# Antibody Fv contacts with ferrous iron transport protein A

A loop proline, set between a serine and a leucine, marked the spot where both variable domains of an antibody Fv met the target, ferrous iron transport protein A from the Terrabacteria group.

Target sequence: MTLDQLRQDDHATVVAVDSRGGDRRRLMDLGLLPGTKIRVHMKSPLGDPTAYLVRGSVVALRRSQARHIRIEAHDAQEPT

Starting design: VH: QVQLQQPGTDLVKPGASVKLSCKASGYTFTDSTLHWVKQRPGQGLEWIGNINAGNGYVNQNEKFKNKATLTVDKSSSTAYMHLSSLTSEDSAVYYCAIGSNGRMYWGQGTTLTVSS VL: DIVMTQSQKFMSTSVGDRVSVTCKASQNVLDMLAWYQQKPGQSPKALIYSADSRVSGVPDRFTGSGSGTDFTLTISDVQSEDLTEYFCEQQLYYPSTFGGGTKLEIK

Structure prediction before any mutation:
């Protein structure tokens, strides 16, 4: 699945960054590297952008950026 | 079509409590997070909190921790805000709002008047 | 709490003009900033999200810009229906907080 599909308060591990060139470099400089743990910090009421907690820092990503980041999701708590 | 229906007015006495309602239609209620906002003349807009209509999880402004209690009734697709120990400072318009499909939808607002 | 400051409470303008409404955050809010319009007796209407992204159905004359702490809503070719009130809101940290508002008035 991709990062834009991650639910509020769920967390995941980054699997890959599918962006190329400068876009890929910018995402990796923000700490979005394979193996990195990431969670949703805050979803905007309009659904875009979403703030993510990455290595102790808050990073805002638009859906157009987040959909290029593949993840393995881990539920934070039981489904309701 | 997404709609949030709120009663237009409510008049209550100081010291009483009130339960404000926000009835949702035109979307899947349990997929949304519903926000409550207070607006007083000259004080602007204040975010009270939100509630996940699916699981009941609440994020609330600490300022309203002992004033407002947020709940939902899934069977009627209705969100509620209970305001306790009312004073004149609680006289305001109260809005409910959601984000859905890249848009934000607001109720019409309930004008609460707290008067002796 | 993050304080959102709209330094101009009132601004005078004319139909057809360009006007810019400013908003300053007390700390970095990234681009988690929205702009709202509110007409008298009506609920707020979202115009801009993500600091610079127009909500669907909002006219092209509304443009958001800025990031971090300094944000601007620019209205080009002002129309008579635009002579109303505008608020910013930061959405990065709880509690979400609003600016005090800027009212556009006819010159």
């Amino acid at each position: 699945m991709t990062l834009d599909q991650l639910r509020q308060d769920d967390h995941a591990t980054v699997v890959a960054v599918d962006s190329r060139g400068g876009d890929r470099r910018r995402l990796m400089d923000l700490g979005l590297l394979p193996g990195t743990k990431i969670r949703v910090h805050m979803k905007s009421p309009l659904g875009d952008p979403t703030a993510y907690l990455v290595r102790g820092s808050v990073v805002a990503l638009r859906r157009s950026q987040a959909r290029h980041i593949r993840i393995e999701a881990h539920d934070a708590q039981e489904p309701t | 079509q997404v709609q949030l229906q709120q009663p237009g007015t409510d008049l209550v006495k100081p010291g009483a409590s009130v339960k404000l309602s926000c009835k949702a239609s035109g979307y899947t209620f349990t997929d949304s997070t519903l926000h409550w906002v207070k607006q007083r003349p000259g004080q602007g807009l204040e975010w009270i909190g939100n509630i996940n209509a699916g699981n009941g999880y609440v994020n609330q402004n600490e300022k309203f921790k002992n004033k407002a209690t947020l709940t939902v009734d899934k069977s009627s697709s209705t969100a509620y805000m209970h305001l306790s120990s009312l004073t004149s400072e609680d006289s305001a318009v109260y809005y409910c709002a959601i984000g859905s499909n890249g848009r934000m939808y607001w109720g019409q607002g309930t004008t609460l008047t707290v008067s002796s | 709490d993050i304080v959102m400051t709209q330094s101009q409470k009132f601004m005078s303008t004319s139909v057809g003009d360009r006007v810019s409404v400013t908003c300053k955050a007390s700390q970095n809010v990234l681009d988690m900033l929205a702009w709202y319009q509110q007409k008298p007796g009506q609920s707020p209407k979202a115009l801009i999200y993500s600091a610079d992204s127009r909500v669907s159905g909002v006219p092209d004359r509304f443009t958001g810009s800025g990031s971090g702490t300094d944000f601007t809503l620019t209205i080009s070719d002002v129309q008579s229906e635009d002579l109303t009130e505008y608020f910013c809101e930061q959405q990065l940290y709880y509690p979400s907080t609003f600016g005090g508002g800027t009212k556009l008035e006819i010159k």

Every gain or loss described here, like every structure, was estimated by computation rather than measured. Numbering is sequential along each chain, and binder residues carry the prefix VH or VL. Each round was compared with the incumbent, the best design up to that point.

At the start, VH H35, VH M104 and VL Q91 surrounded target P45, while VL Y49 lay against target L46 and D48. VL L30 and VL M32 covered a largely nonpolar target surface that included M42, P49, V58 and A60. VL D31 and VL D52 formed salt bridges with target R62.

## The VL loops and neighbouring VH positions

Round 1 combined VL S50R with VL L92F and underperformed in silico. VL S50 had rested on target P49 and hydrogen-bonded through its backbone to target R62, while VL L92 had only grazed the target's strands. The larger side chains may have crowded the interface, but the variant could not be placed reliably.

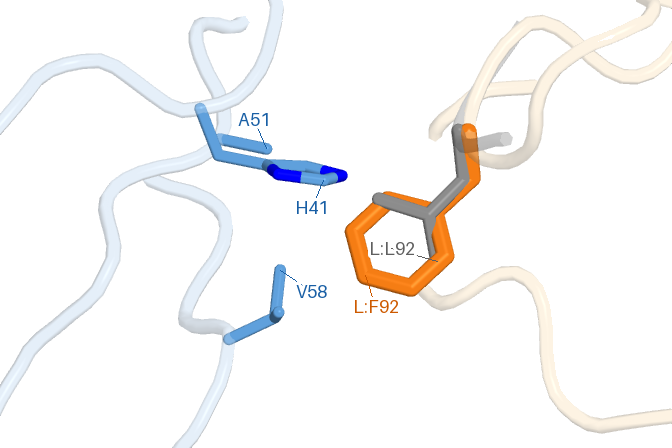
VL L92F is laid onto the earlier design's pose near target H41, A51 and V58, with the old side chain gray, the new one orange and target residues blue. Dashes in these pictures mark polar contacts in a single prediction; some don't hold up in repeat predictions, and the text doesn't count them.

Round 2 paired VH Y57K with VL D31I and was predicted to bind far better. VH K57 formed a salt bridge with target D9, whereas the tyrosine had lacked a steady partner. VL D31I exchanged the salt bridge to target R62 for packing against target P49, A60 and R62, and VL M32 gained contact with target T50. A nonpolar side chain plausibly suited this patch better than a carboxylate, although neither change was tested alone. Both entered the incumbent.

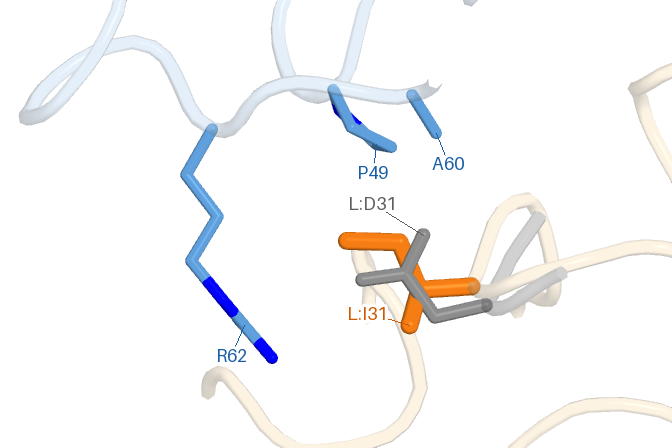
VL D31I is shown with target P49, A60 and R62.

In round 3, VL Y49G with VL L92W was far inferior by the score. VL Y49, a framework residue, had covered target L46 and D48, and the incumbent's VL L92 backbone had hydrogen-bonded to target H41. No dependable pose emerged, so the lost tyrosine ring and the bulk of tryptophan both remained possible causes.

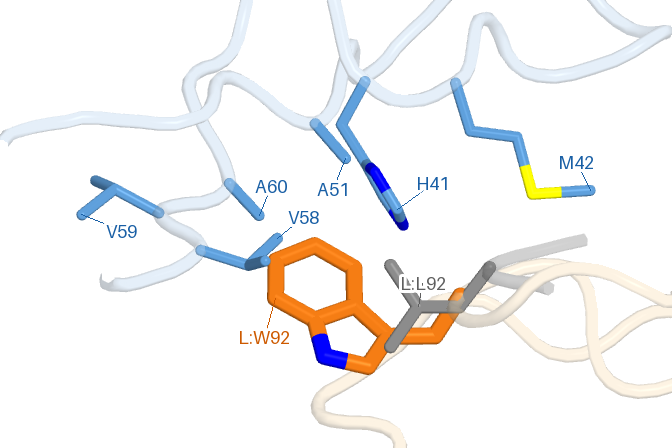
VL L92W is shown among target H41, M42, A51 and V58.

Round 4, VL L30W with VL L92G, underperformed heavily in silico. VL L30 had spanned target V58, V59 and A60, but tryptophan kept only A60. VL G92 lacked the backbone hydrogen bond to target H41, and VL M32 lost target M42. New contacts elsewhere, including VL Y93 on target V58, apparently did not compensate for a poorer fit along the strands.

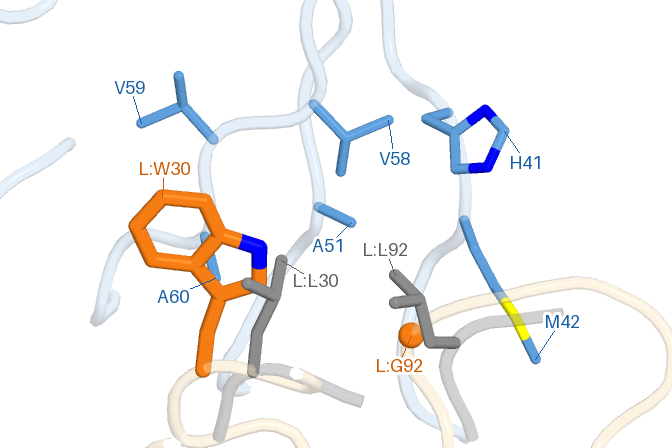
VL L30W and VL L92G are shown with target H41, M42, A51 and V58 to A60.

Round 5 introduced VL L30R, VL I31Y and VL M32L, a combination predicted to be very harmful. The original CDR-L1 residues had together covered target P49 to A51 and V58 to A60. Added charge and altered shapes may have disrupted this nonpolar packing, though the new geometry was uncertain.

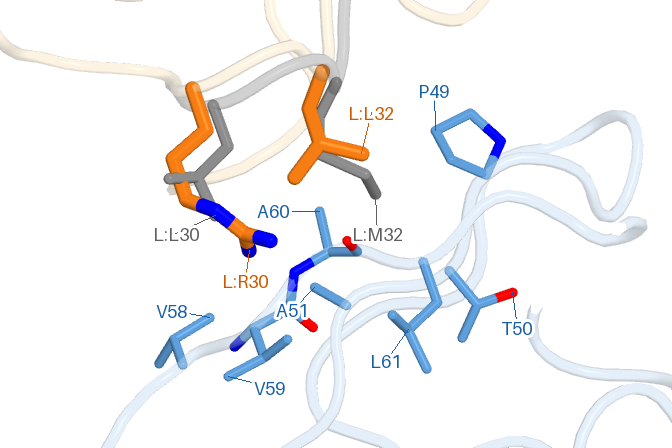
VL M32L and VL L30R are laid onto the earlier design's pose beside target P49 to A51 and V58 to L61.

With VH R103I and VL I31V, round 6 was predicted to bind much worse. VH R103 had only brushed target L46, whereas VL I31 had sat against target P49, A60 and R62. Valine, one carbon smaller, might have filled that patch less well, but no trustworthy pose was obtained and the VH change could equally have been responsible.

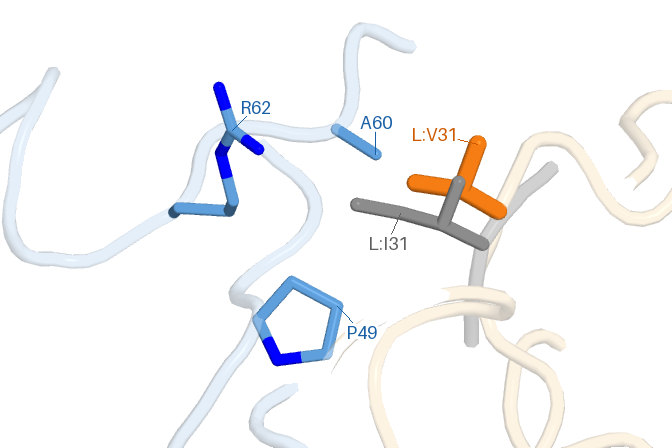
VL I31V is shown beside target P49, A60 and R62.

Round 7 joined VH G99V to VL D52G and was markedly inferior by the score. VH G99 had skimmed target P45 and L46, where there may have been little room for valine. VL D52G removed the carboxylate that had paired with target R62. Either could have mattered, as the variant's placement remained unresolved.

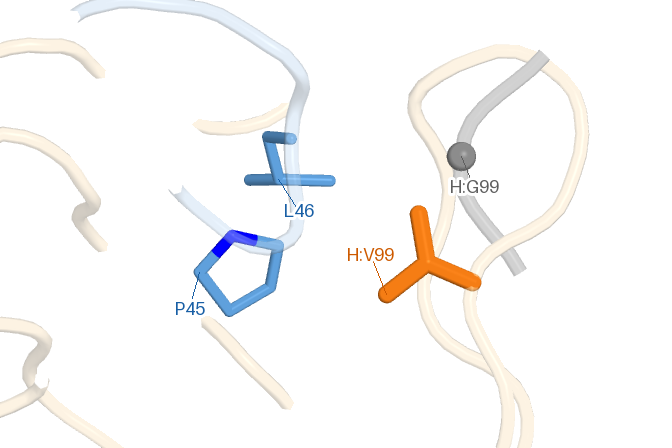
VH G99V is shown next to target P45 and L46.

In round 8, VL Y49E with VL S50F greatly underperformed in silico. The old residues had lined target L46, D48 and P49, and the new contacts could not be assigned with confidence. Glutamate may have been repelled by target D48, and phenylalanine may have been too large for the space beside target P49.

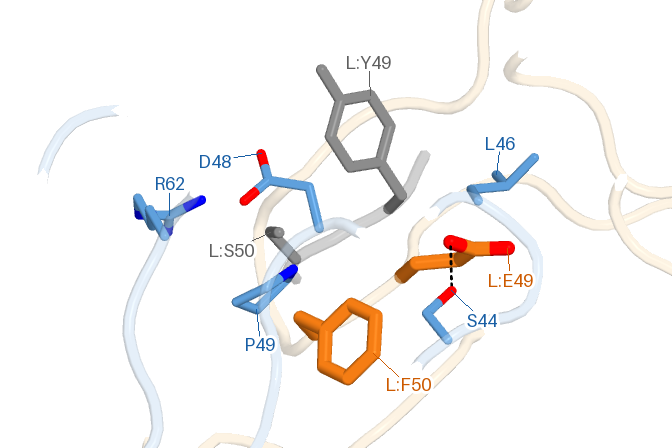
VL S50F and VL Y49E are shown with target L46, D48, P49 and R62.

## CDR-H3, CDR-L3 and the target stretch from H41 to D48

Round 9 combined VH G102L with VL Y93E and outperformed the incumbent in silico. Where glycine had hardly reached target L46, VH L102 made a backbone-to-backbone hydrogen bond with it and packed against target D48. VL E93 replaced aromatic packing on target H41 with a hydrogen bond, a natural role for a carboxylate beside histidine. VH H35 also regained contact with target P45. The added polar pairing may have contributed, and both changes were kept.

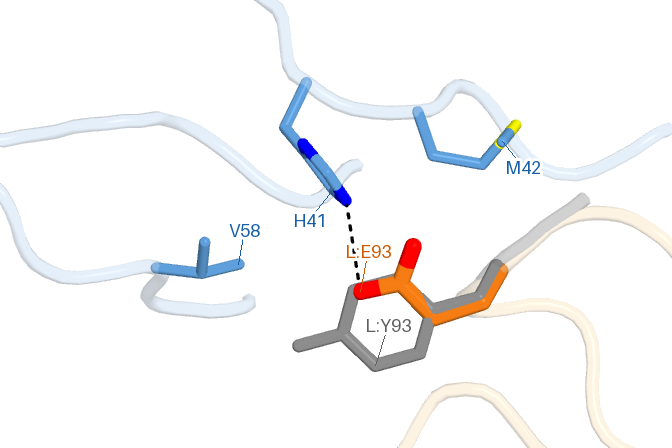
VL Y93E is shown with target H41, M42 and V58.

Round 10 brought VH A53P, VH R103E and VL Q91E, which together were predicted to be helpful. VL E91 kept the contact with target P45 and added packing and a hydrogen bond to target S44, whose hydroxyl could donate to a carboxylate. VH position 53 still had no steady target contact, and VH position 103 still only grazed target L46. The VL change offered the most visible explanation but was not isolated. All three were carried forward.

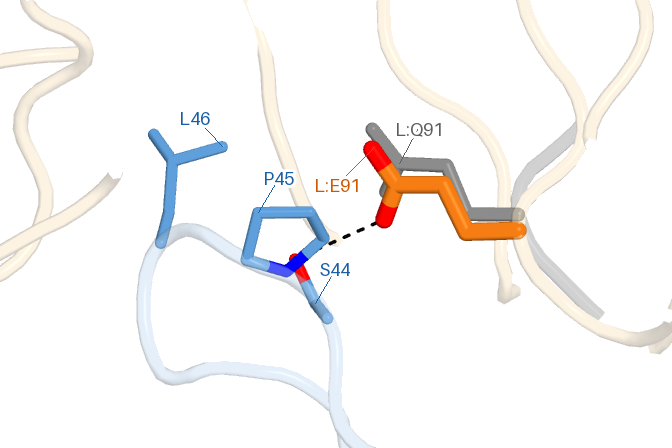
VL Q91E is shown against target S44, P45 and L46.

In round 11, VH N55Y with VH G99S was predicted to bind far worse. VH Y55 reached target E78, where asparagine had made no stable contact. VH S99 hydrogen-bonded to the backbone of target P45 and touched target L46 more closely, but the backbone bond between VH L102 and target L46 disappeared. Even a small side chain at VH position 99 may have displaced CDR-H3.

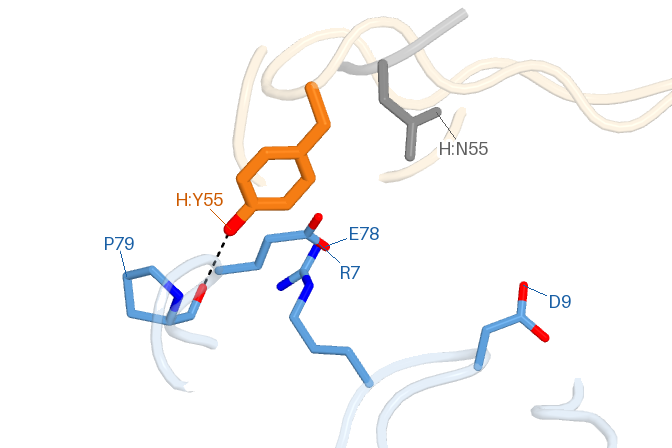
VH N55Y is shown near target R7, D9, E78 and P79.

## The target strands and the adjoining loop

Round 12 comprised VL L30Y, VL L92K and VL Y94W and was far inferior by the score. VL Y30 held target V58 and A60 but lost V59, which tryptophan had also failed to keep. VL K92 leaned on target V58 instead of bonding through its backbone to target H41, while VL W94 preserved the contact with target M42. As in round 4, the fit along the strands may have suffered.

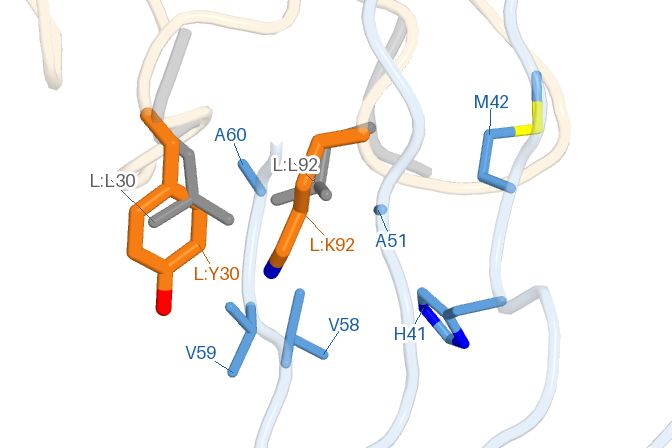
VL L30Y and VL L92K are shown with target H41, M42, A51 and V58 to A60.

Round 13, with VH G99P, VL Y49F and VL E91K, underperformed by a wide margin in silico. VH P99 and VL F49 kept their predecessors' contacts. VL K91 packed against target M42, S44 and P45 but lacked the hydrogen bond to S44. Despite some gains elsewhere, VH H35 lost target P45, VH L102 lost its bond to target L46, and VL L30 lost target V59, suggesting a shift across the interface.

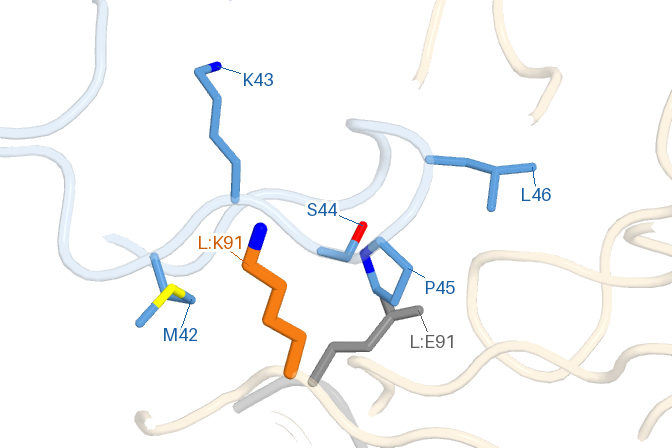
VL E91K is shown along target M42 to L46.

In round 14, VL Y49N and the reversion VL E91Q were jointly predicted to be very harmful. VL N49 still touched target L46 but traded packing on target D48 for a hydrogen bond to its backbone. VL Q91 retained only target P45, and VL S50 lost a hydrogen bond to target D48. Reduced coverage of this loop was a plausible cause.

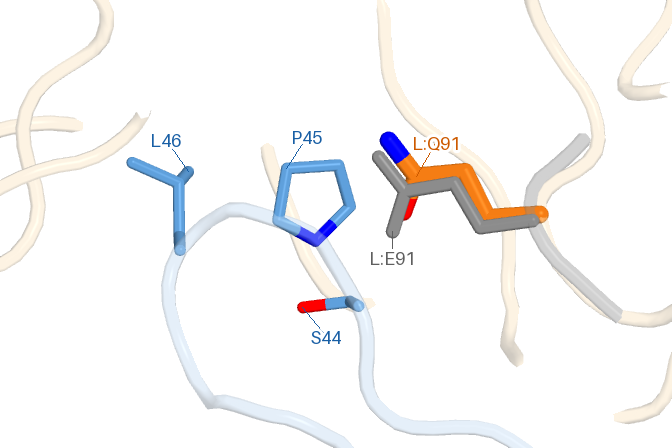
VL E91Q is shown beside target S44, P45 and L46.

Round 15 paired VH L102R with VL E93D and was predicted to bind worse. VH R102 kept the leucine's contacts and added a salt bridge with target D48, but brought its positive charge close to target R63. VL D93 still hydrogen-bonded to target H41. Repulsion may have outweighed the new salt bridge, although a cost from the shorter acid could not be excluded.

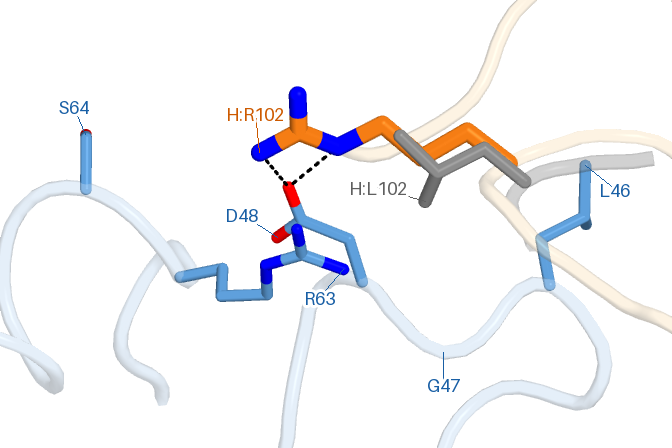
VH L102R is shown with target L46, D48 and R63.

## The whole interface

The round 10 design was the best overall. It carried A53P, Y57K, G102L and R103E in VH, with D31I, Q91E and Y93E in VL. It far outperformed the starting design in silico, and its interface was predicted with confidence.

Final design: VH: QVQLQQPGTDLVKPGASVKLSCKASGYTFTDSTLHWVKQRPGQGLEWIGNINPGNGKVNQNEKFKNKATLTVDKSSSTAYMHLSSLTSEDSAVYYCAIGSNLEMYWGQGTTLTVSS VL: DIVMTQSQKFMSTSVGDRVSVTCKASQNVLIMLAWYQQKPGQSPKALIYSADSRVSGVPDRFTGSGSGTDFTLTISDVQSEDLTEYFCEQELEYPSTFGGGTKLEIK

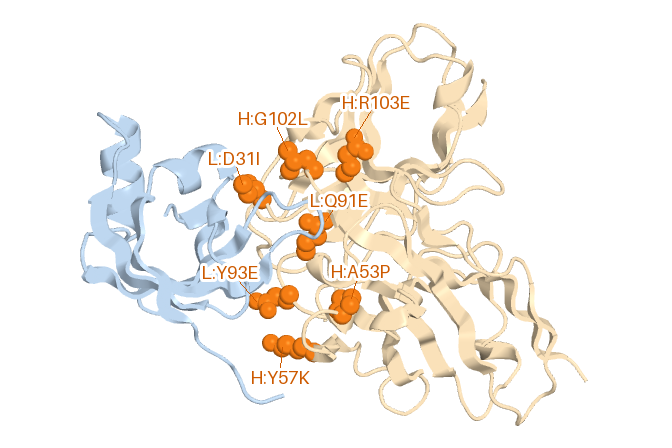
The final complex is shown with the target pale blue, the binder pale orange and side chains that differ from the start as orange spheres.

The predictions favored medium-sized nonpolar side chains, VL L30, VL I31 and VL M32, over the target surface around P49 and V58 to A60. Along target P45 to D48, they favored packing by VH H35, VH L102, VH M104 and the aromatic VL Y49, with VL Y94 on nearby target M42. Acidic side chains supplied polar contacts: VL D52 with target R62, VL E91 with target S44 and VL E93 with target H41. Backbone hydrogen bonds linked VL L92 to target H41 and VH L102 to target L46. VH K57 was retained, although its salt bridge was not among the final contacts.

The predictions disfavored variants with aromatic or charged replacements for VL L30, bulky residues in place of VL S50, or any tested substitute for VH G99, VL Y49 or VL L92. The same held for positive charge at VL position 91 or near target R63. Because every round combined changes, these preferences were inferred from combinations rather than established for single residues.